User: The target is a bacterial DUF4440 domain-containing protein: MTAPQSDRGTGEREQFLRWLEGTLHAAELALHDGDAEPRRALWSRQEPVSVLGAWRTAIGQEEVGALFTDLGRSFSECTSYSFELLAYDVVGDMAYTAGLEHTSTSVDGEPRTYTLRATQVYRREDGAWRVVHRHGDTVVVEPAATPVSPPEWAATTTGGGSA

The starting design is a 79-residue minibinder: DDDLDPNLTPAQRLRLRQRRQLNREQNARQREMLEQLRAELRRLEASGDSPAAEAAKELIRDMIHYMIIGFSPPPAVQQ

Computed backbone of the complex, before any changes:
């Protein structure tokens, strides 16, 4: 007699969420306090791995590792970090999360409070969850400014280029 | 790079190598720009606290912040 199929799916989702809220959360706190090693240790040791950010694209182990080294050097004095989970799924050995990261820390010694939209993809490797991909970007605060046309890089004109 | 998917055709591997090289060059330019901003901030911090210097330092701090974590709107314009 085997367990119902629905119970297995629920257990895997609960295990993933516990890992997310425990292990990954602790690593995010450490990173934002200047210690990148716990966060880096949760990344997959396989290829490919990747990070997409506003100014940085890191592809592969070396570039992702360098990114975390740079972040650890910049972050200090974290006073809060929370992840507001908006969507997730766990399918076999793959999972994803999408949500908002609310952070208060210091960046190069300057106190900052900000929110990022973050999507991360995970794979279970040797019984443990690992991060294989992250896409993070800022939340655009709706200013009094005019709604945006396509970005200027998308709207090229013959006479409009700047040096 | 030998880390590329072995199932790619030679043309696909070449195109992927070229794109990865362009990305590495972009990352290097961005790191150089970040270091230049950090150096300019240190220079301004050493030269005194005029209102113009304070405004310049705040702008540079915001640019550094954006480059490290992504775009963040600047604070309200000071008078």
């Amino acid at each position: 007699m085997t367990a119902p199929q629905s119970d297995r799916g629920t257990g895997e989702r609960e295990q993933f969420l516990r890992w997310l809220e425990g292990t990954l959360h602790a690593a995010e706190l450490a990173l934002h306090d200047g210690d990148a090693e716990p966060r880096r240790a949760l990344w997959s040791r396989q290829e490919p791995v990747s990070v997409l950010g506003a100014w940085r694209t890191a592809i592969g182990q070396e570039e992702v590792g360098a990114l975390f080294t740079d972040l650890g050097r910049s972050f200090s004095e974290c006073t809060s970090y929370s992840f507001e989970l908006l969507a997730y799924d766990v399918v076999g050995d793959m999972a994803y999360t999408a949500g908002l990261e609310h952070t208060s820390t210091s960046v190069d010694g300057e106190p900052r409070t900000y929110t990022l939209r973050a999507t991360q993809v995970y794979r279970r490797e040797d019984g443990a969850w690992r991060v294989v991909h992250r896409h993070g970007d800022t939340v655009v605060v709706e200013p009094a400014a005019t709604p945006v046309s396509p970005p200027e890089w998308a709207a090229t004109t013959t006479g409009g280029g700047s040096a | 790079d030998d880390d590329l998917d072995p199932n790619l055709t030679p043309a696909q591997r070449l195109r992927l190598r070229q794109r990865r090289q362009l990305n590495r060059e972009q990352n290097a330019r961005q790191r150089e720009m970040l270091e230049q901003l950090r150096a300019e901030l240190r220079r301004l911090e050493a030269s005194g606290d005029s209102p113009a210097a304070e405004a310049a330092k705040e702008l540079i701090r915001d640019m550094i912040h954006y480059m490290i974590i992504g775009f963040s709107p600047p604070p309200a314009v000071q008078q």

Where does it sit on the target?

Reply: Binder helix 1 runs along target W55 and T57, hydrogen bonding to their backbone, and forms salt bridges with target D70 and D108. Helix 2 lies against target V107, E110, R112 and Y114 and leads into a loop near target A54. The structures and the effects of all swaps come from computation, not from experiment.

User: Call the running best the parent. What does M67D do in the first trial?

Reply: Binder M67, in helix 2, only grazes target W55 and R56. The swap is disfavored by the calculation, so the starting design remains the parent. D67 rests against W55 and gains a salt bridge and a backbone hydrogen bond with R56, but the binder shifts. The new pairing may not repay the cost of taking a carboxylate out of water.

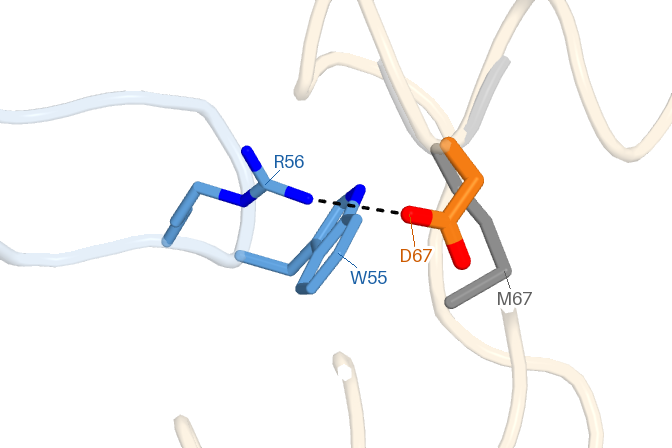
M67D beside target W55 and R56, with the old side chain gray, the new one orange and target residues blue. Dashes in these pictures mark polar contacts in a single prediction; a bond that most other predictions lack is treated as absent in the text.

User: What about F71M?

Reply: Binder F71, in the loop after helix 2, makes glancing contact with target A54. The calculation favors this swap, and it enters the parent. M71 settles against target L116 and T138 and makes a backbone hydrogen bond to W55. As the pose adjusts, binder M63 meets W55, and binder Y66 and S72 gain backbone hydrogen bonds to target W55 and D137, respectively. Flexible methionine probably fits where a rigid ring cannot.

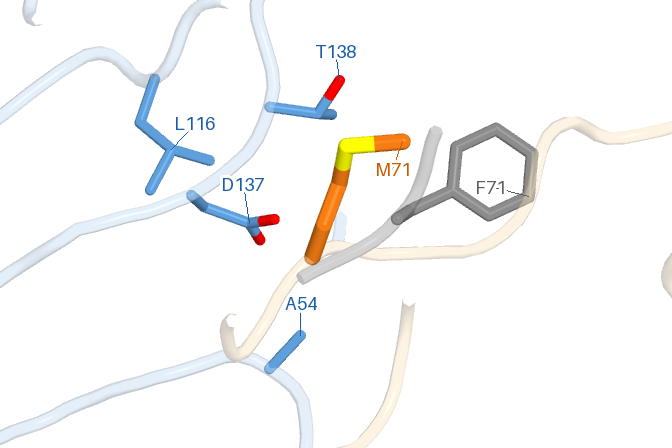
F71M with target A54, L116, D137 and T138.

User: How does H65Q fare?

Reply: Binder H65, in helix 2, lies against target R112 and Y114. Glutamine is disfavored, and the parent keeps histidine. Q65 still touches R112 and hydrogen bonds to it, but leaves Y114. The binder moves, losing the backbone hydrogen bonds from its R61 to target R112 and from its Y66 to target W55. A flat ring seems to suit this arginine and tyrosine surface better than an amide does.

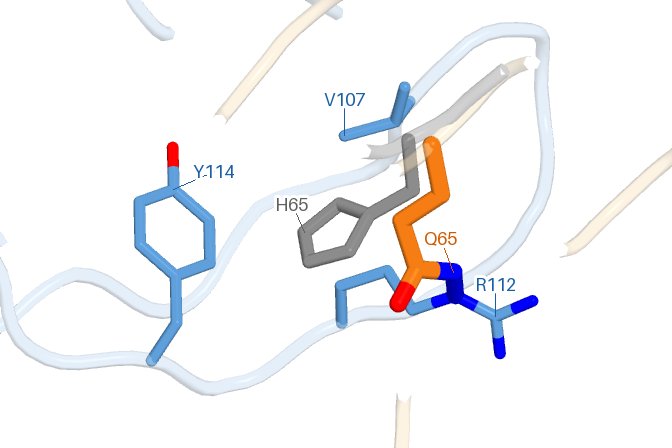
H65Q with target V107, R112 and Y114.

User: What happens with Y66N, G70K and M71S together?

Reply: Binder Y66 in helix 2 and M71 in the loop make backbone hydrogen bonds to target W55, and M71 also touches target L116 and T138. Binder G70 pairs backbone to backbone with target A54. The combination is strongly disfavored and is dropped. The variant cannot be placed reliably, so its contacts are unknown. Losing glycine's backbone freedom or methionine's nonpolar reach could unsettle the loop, but no single swap can be blamed.

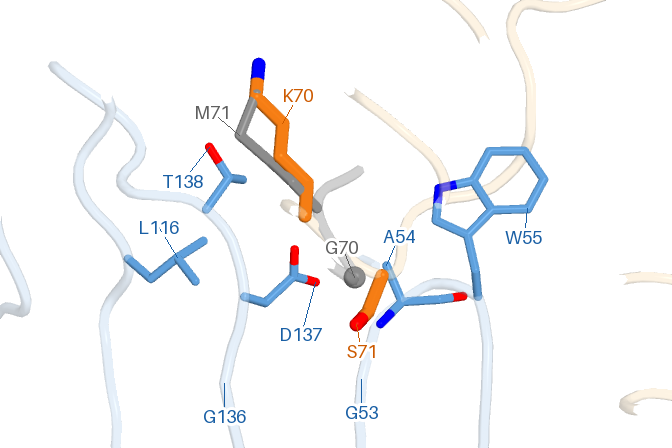
M71S and G70K laid onto the parent's pose, near target A54, W55, L116 and T138.

User: And R20K with I64L?

Reply: Binder R20, in helix 1, brushes target I59, while binder I64, in helix 2, rests on target D108. The calculation strongly disfavors the pair, leaving the parent in place. No dependable pose emerges, so contacts cannot explain the result. Both swaps preserve chemical class, which suggests that side-chain shape matters at one or both positions.

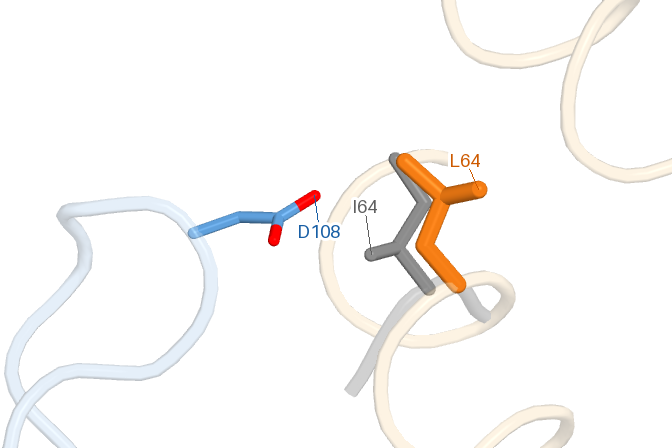
I64L laid onto the parent's pose, beside target D108.

User: What comes of H65Y with I68V?

Reply: In helix 2, binder H65 contacts target R112 and Y114, and binder I68 contacts target S74 and V107. This pair is favored by the calculation, and both swaps carry forward. Y65 keeps histidine's partners and adds V107, while V68 keeps those of isoleucine. A larger ring and a smaller neighbor one turn away may share the space around V107 well, though their effects are not separated.

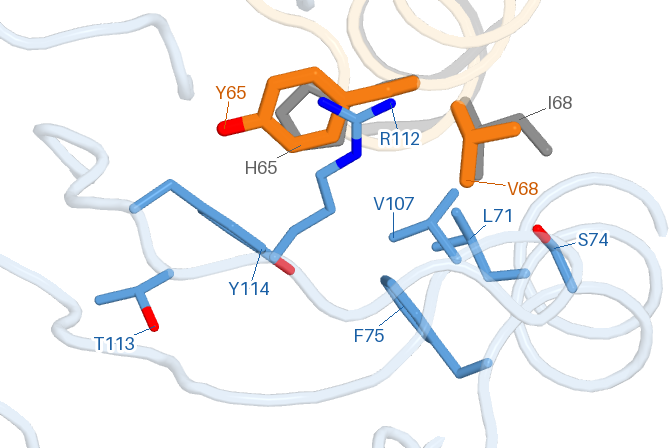
I68V and H65Y with target S74, V107, R112, Y114 and nearby residues.

User: How about Q30S, Y65F and S72K?

Reply: Binder Q30, in helix 1, leans on target W55. Binder Y65 covers target V107, R112 and Y114, and binder S72, in the loop, hydrogen bonds to target D137. The calculation favors the set, which becomes the parent.

S30 hydrogen bonds to the W55 backbone, and F65 retains tyrosine's partners, suggesting that the hydroxyl is dispensable. K72 gives up D137 and only skims target A54, W55 and T138. In the shifted pose, binder R24 reaches target E63, and binder Y66 loses its bond to W55. Which swap supplies the gain is unresolved.

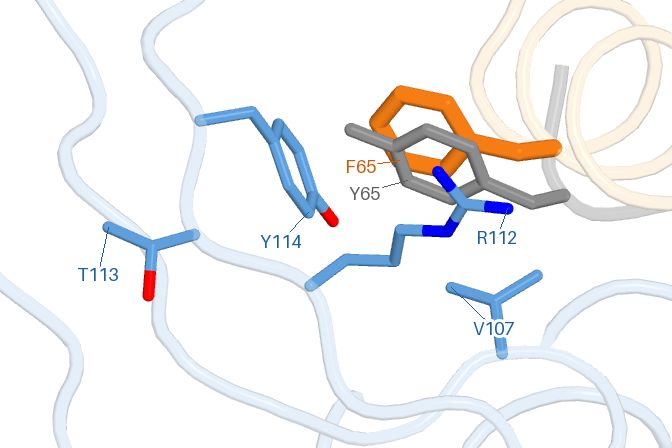
Y65F with target V107, R112, T113 and Y114.

User: What does N23D do?

Reply: Binder N23, in helix 1, sits against target T57 and hydrogen bonds to its backbone. The calculation is about indifferent, so the parent keeps N23. D23 stays against T57 without the bond, as expected if the amide serves as the donor. The pose shifts, bringing binder S30 against target W55 and moving binder M71 from target T138 to V139. These gains and losses may roughly cancel.

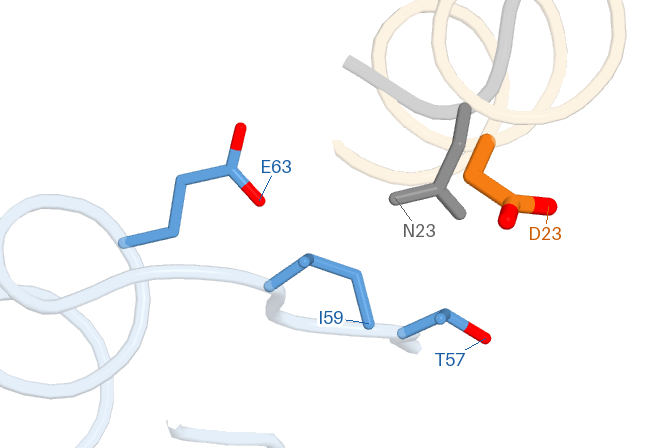
N23D with target T57, I59 and E63.

User: And N23D combined with A53G and A76E?

Reply: Binder N23 has the same hold on target T57, while binder A53 in helix 2 and A76 in the tail have no lasting contact with the target. The result is essentially neutral, and none of the swaps is kept. D23 again touches T57 without the hydrogen bond, and G53 and E76 remain off the interface, which may be why they are tolerated.

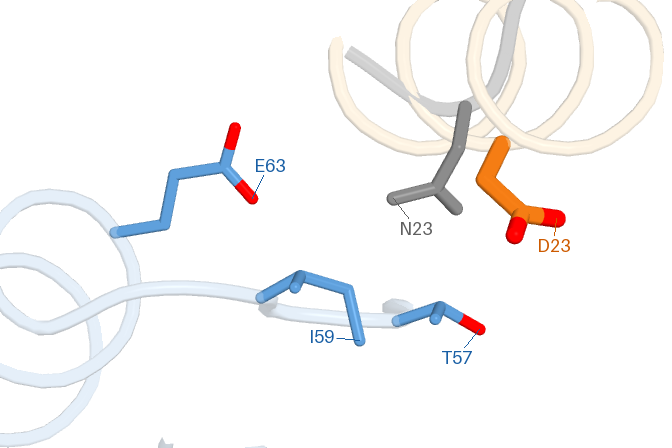
The N23D swap of this combination, with target T57, I59 and E63.

User: What about R61K?

Reply: Binder R61, in helix 2, lies against target E110, forms a salt bridge with it and makes a backbone hydrogen bond to target R112. Lysine is neither favored nor disfavored to any clear degree, and the parent stands. K61 reproduces all these contacts, so a long, positive side chain appears sufficient.

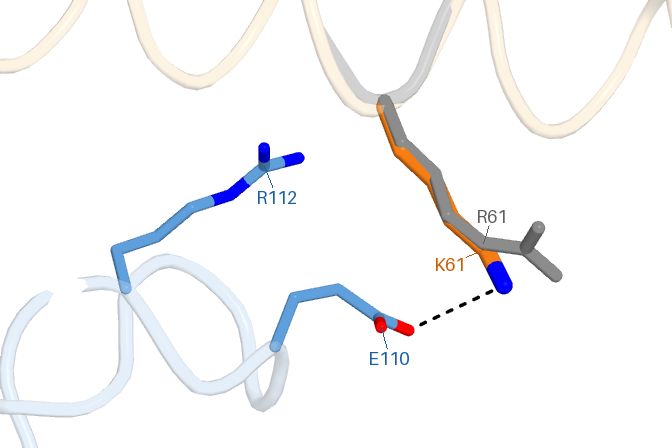
R61K with target E110 and R112.

User: What if R61K comes with R43A and S50T?

Reply: Binder R61 pairs with target E110, whereas binder R43 in helix 1 and S50 in the loop between the helices make no consistent target contact. This trial is strongly disfavored by the calculation and is set aside. Its placement is too uncertain to read contacts from. Since R61K alone is neutral, the cause probably involves the other swaps, perhaps through the binder's own fold.

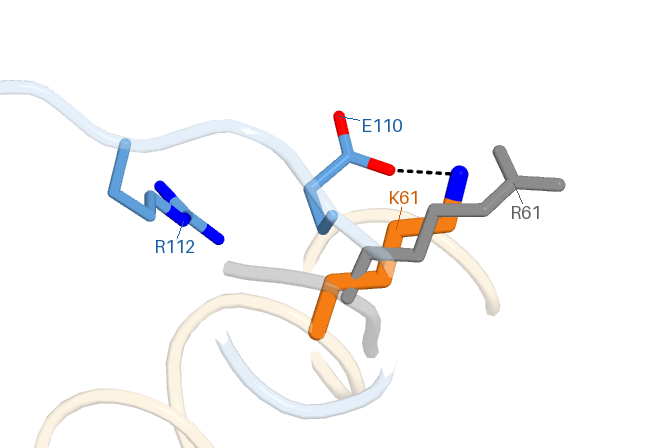
The R61K swap of this combination, with target E110 and R112.

User: How do R38N, L59Y and V77E fare?

Reply: Binder R38, in helix 1, forms a salt bridge with target D108. Binder L59 in helix 2 and V77 in the tail have no regular partner on the target. The calculation disfavors this set by a wide margin, and the parent is unchanged. None of the new residues holds a target contact. The binder also shifts, taking its R24 off target E63 and its N27 and R31 off target R56. Losing the salt bridge plausibly loosens helix 1, but the other swaps may contribute.

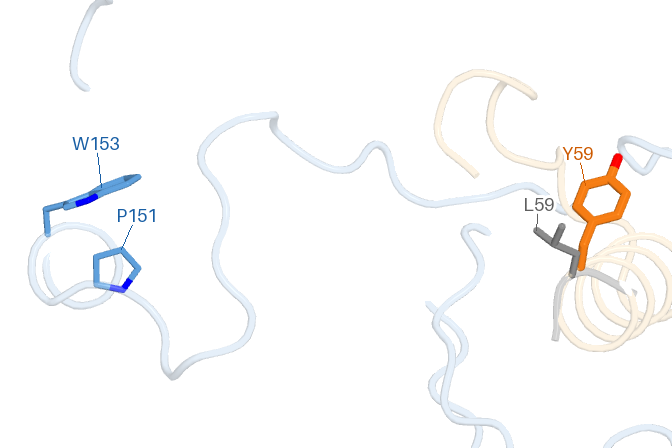
L59Y with target P151 and W153.

User: What does M71F do in the present parent?

Reply: Binder M71 lies against target L116 and T138, with a backbone hydrogen bond to W55. Returning to phenylalanine is disfavored, so methionine stays. F71 keeps the bond and T138 but trades L116 for target V140. The pose moves, and binder R31, M63 and I69 lose contact with target R56, W55 and F75, respectively. Together with F71M, this suggests that reaching L116 helps seat the binder.

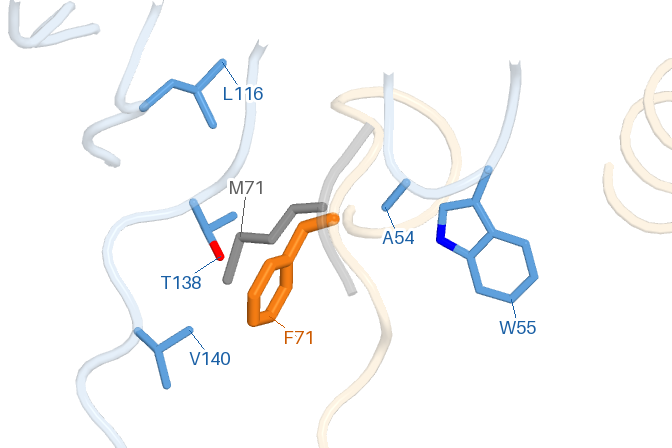
M71F with target A54, W55, L116, T138 and V140.

User: And M67L?

Reply: In this parent, binder M67 rests on target W55. The calculation disfavors leucine, and M67 is retained. L67 still meets W55, but the binder shifts, separating its M63 from W55, its R24 from target E63 and its R31 from target R56. With aspartate also disfavored here, the position seems to prefer a long, unbranched side chain.

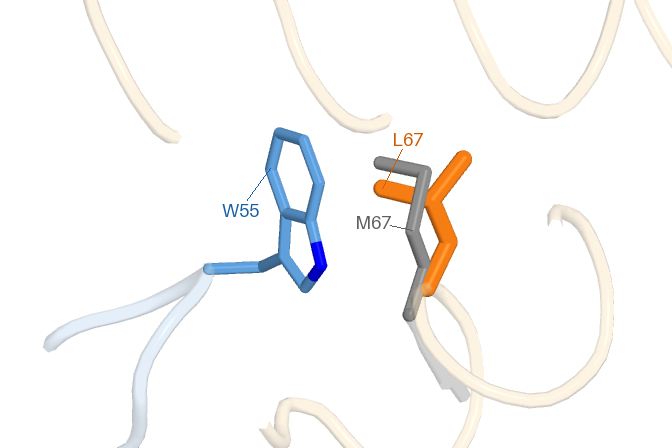
M67L beside target W55.

User: What happens with I69Q?

Reply: Binder I69, at the end of helix 2, nestles among target F75, Y114 and L116. The swap is disfavored by the calculation and is not adopted. Q69 keeps F75 and Y114 and hydrogen bonds to the latter, but loses L116. In the altered pose, binder V68 and G70 gain backbone hydrogen bonds to target R56 and W55. These apparently do not offset placing a polar amide in a largely nonpolar patch.

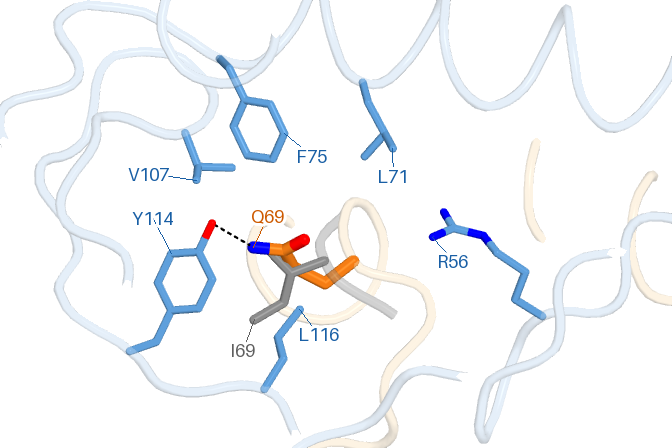
I69Q with target F75, Y114, L116 and nearby residues.

User: Which design comes out best, and what does this target want from a binder?

Reply: The best is the parent from the seventh trial, carrying Q30S, H65F, I68V, F71M and S72K relative to the start. The calculation strongly favors it over the starting design, and its interface is predicted with confidence. Its sequence is: DDDLDPNLTPAQRLRLRQRRQLNREQNARSREMLEQLRAELRRLEASGDSPAAEAAKELIRDMIFYMVIGMKPPPAVQQ

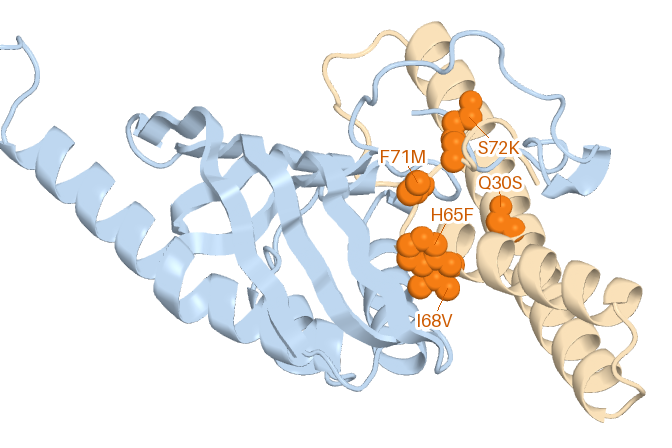
The whole final complex, with the target pale blue, the binder pale orange and side chains that differ from the start as orange spheres.

The predictions favor a nonpolar center built from helix 2 and the following loop. Single swaps support methionine at binder position 71 against target L116 and T138, methionine at 67 against target W55, isoleucine at 69 among target F75, Y114 and L116, and a ring at 65 against target R112 and Y114. Binder F65, V68, S30 and K72 are favored only as parts of combinations.

Around that center, the favored design hydrogen bonds to the target backbone at A54, W55 and T57 through binder G70, S30, N27 and N23, although the N23 bond appears dispensable. Binder R31, R38 and R61 pair with target D70, D108 and E110, with lysine serving about equally at 61, and binder D62 pairs with target R112.

The predictions argue against trading central packing for polar contacts, and against leucine at 67 or phenylalanine at 71. Changes at binder R20, R38, I64, Y66 and G70 call for caution, as do those at R43, S50, L59 and V77 outside the contact surface, though the evidence there comes only from disfavored combinations.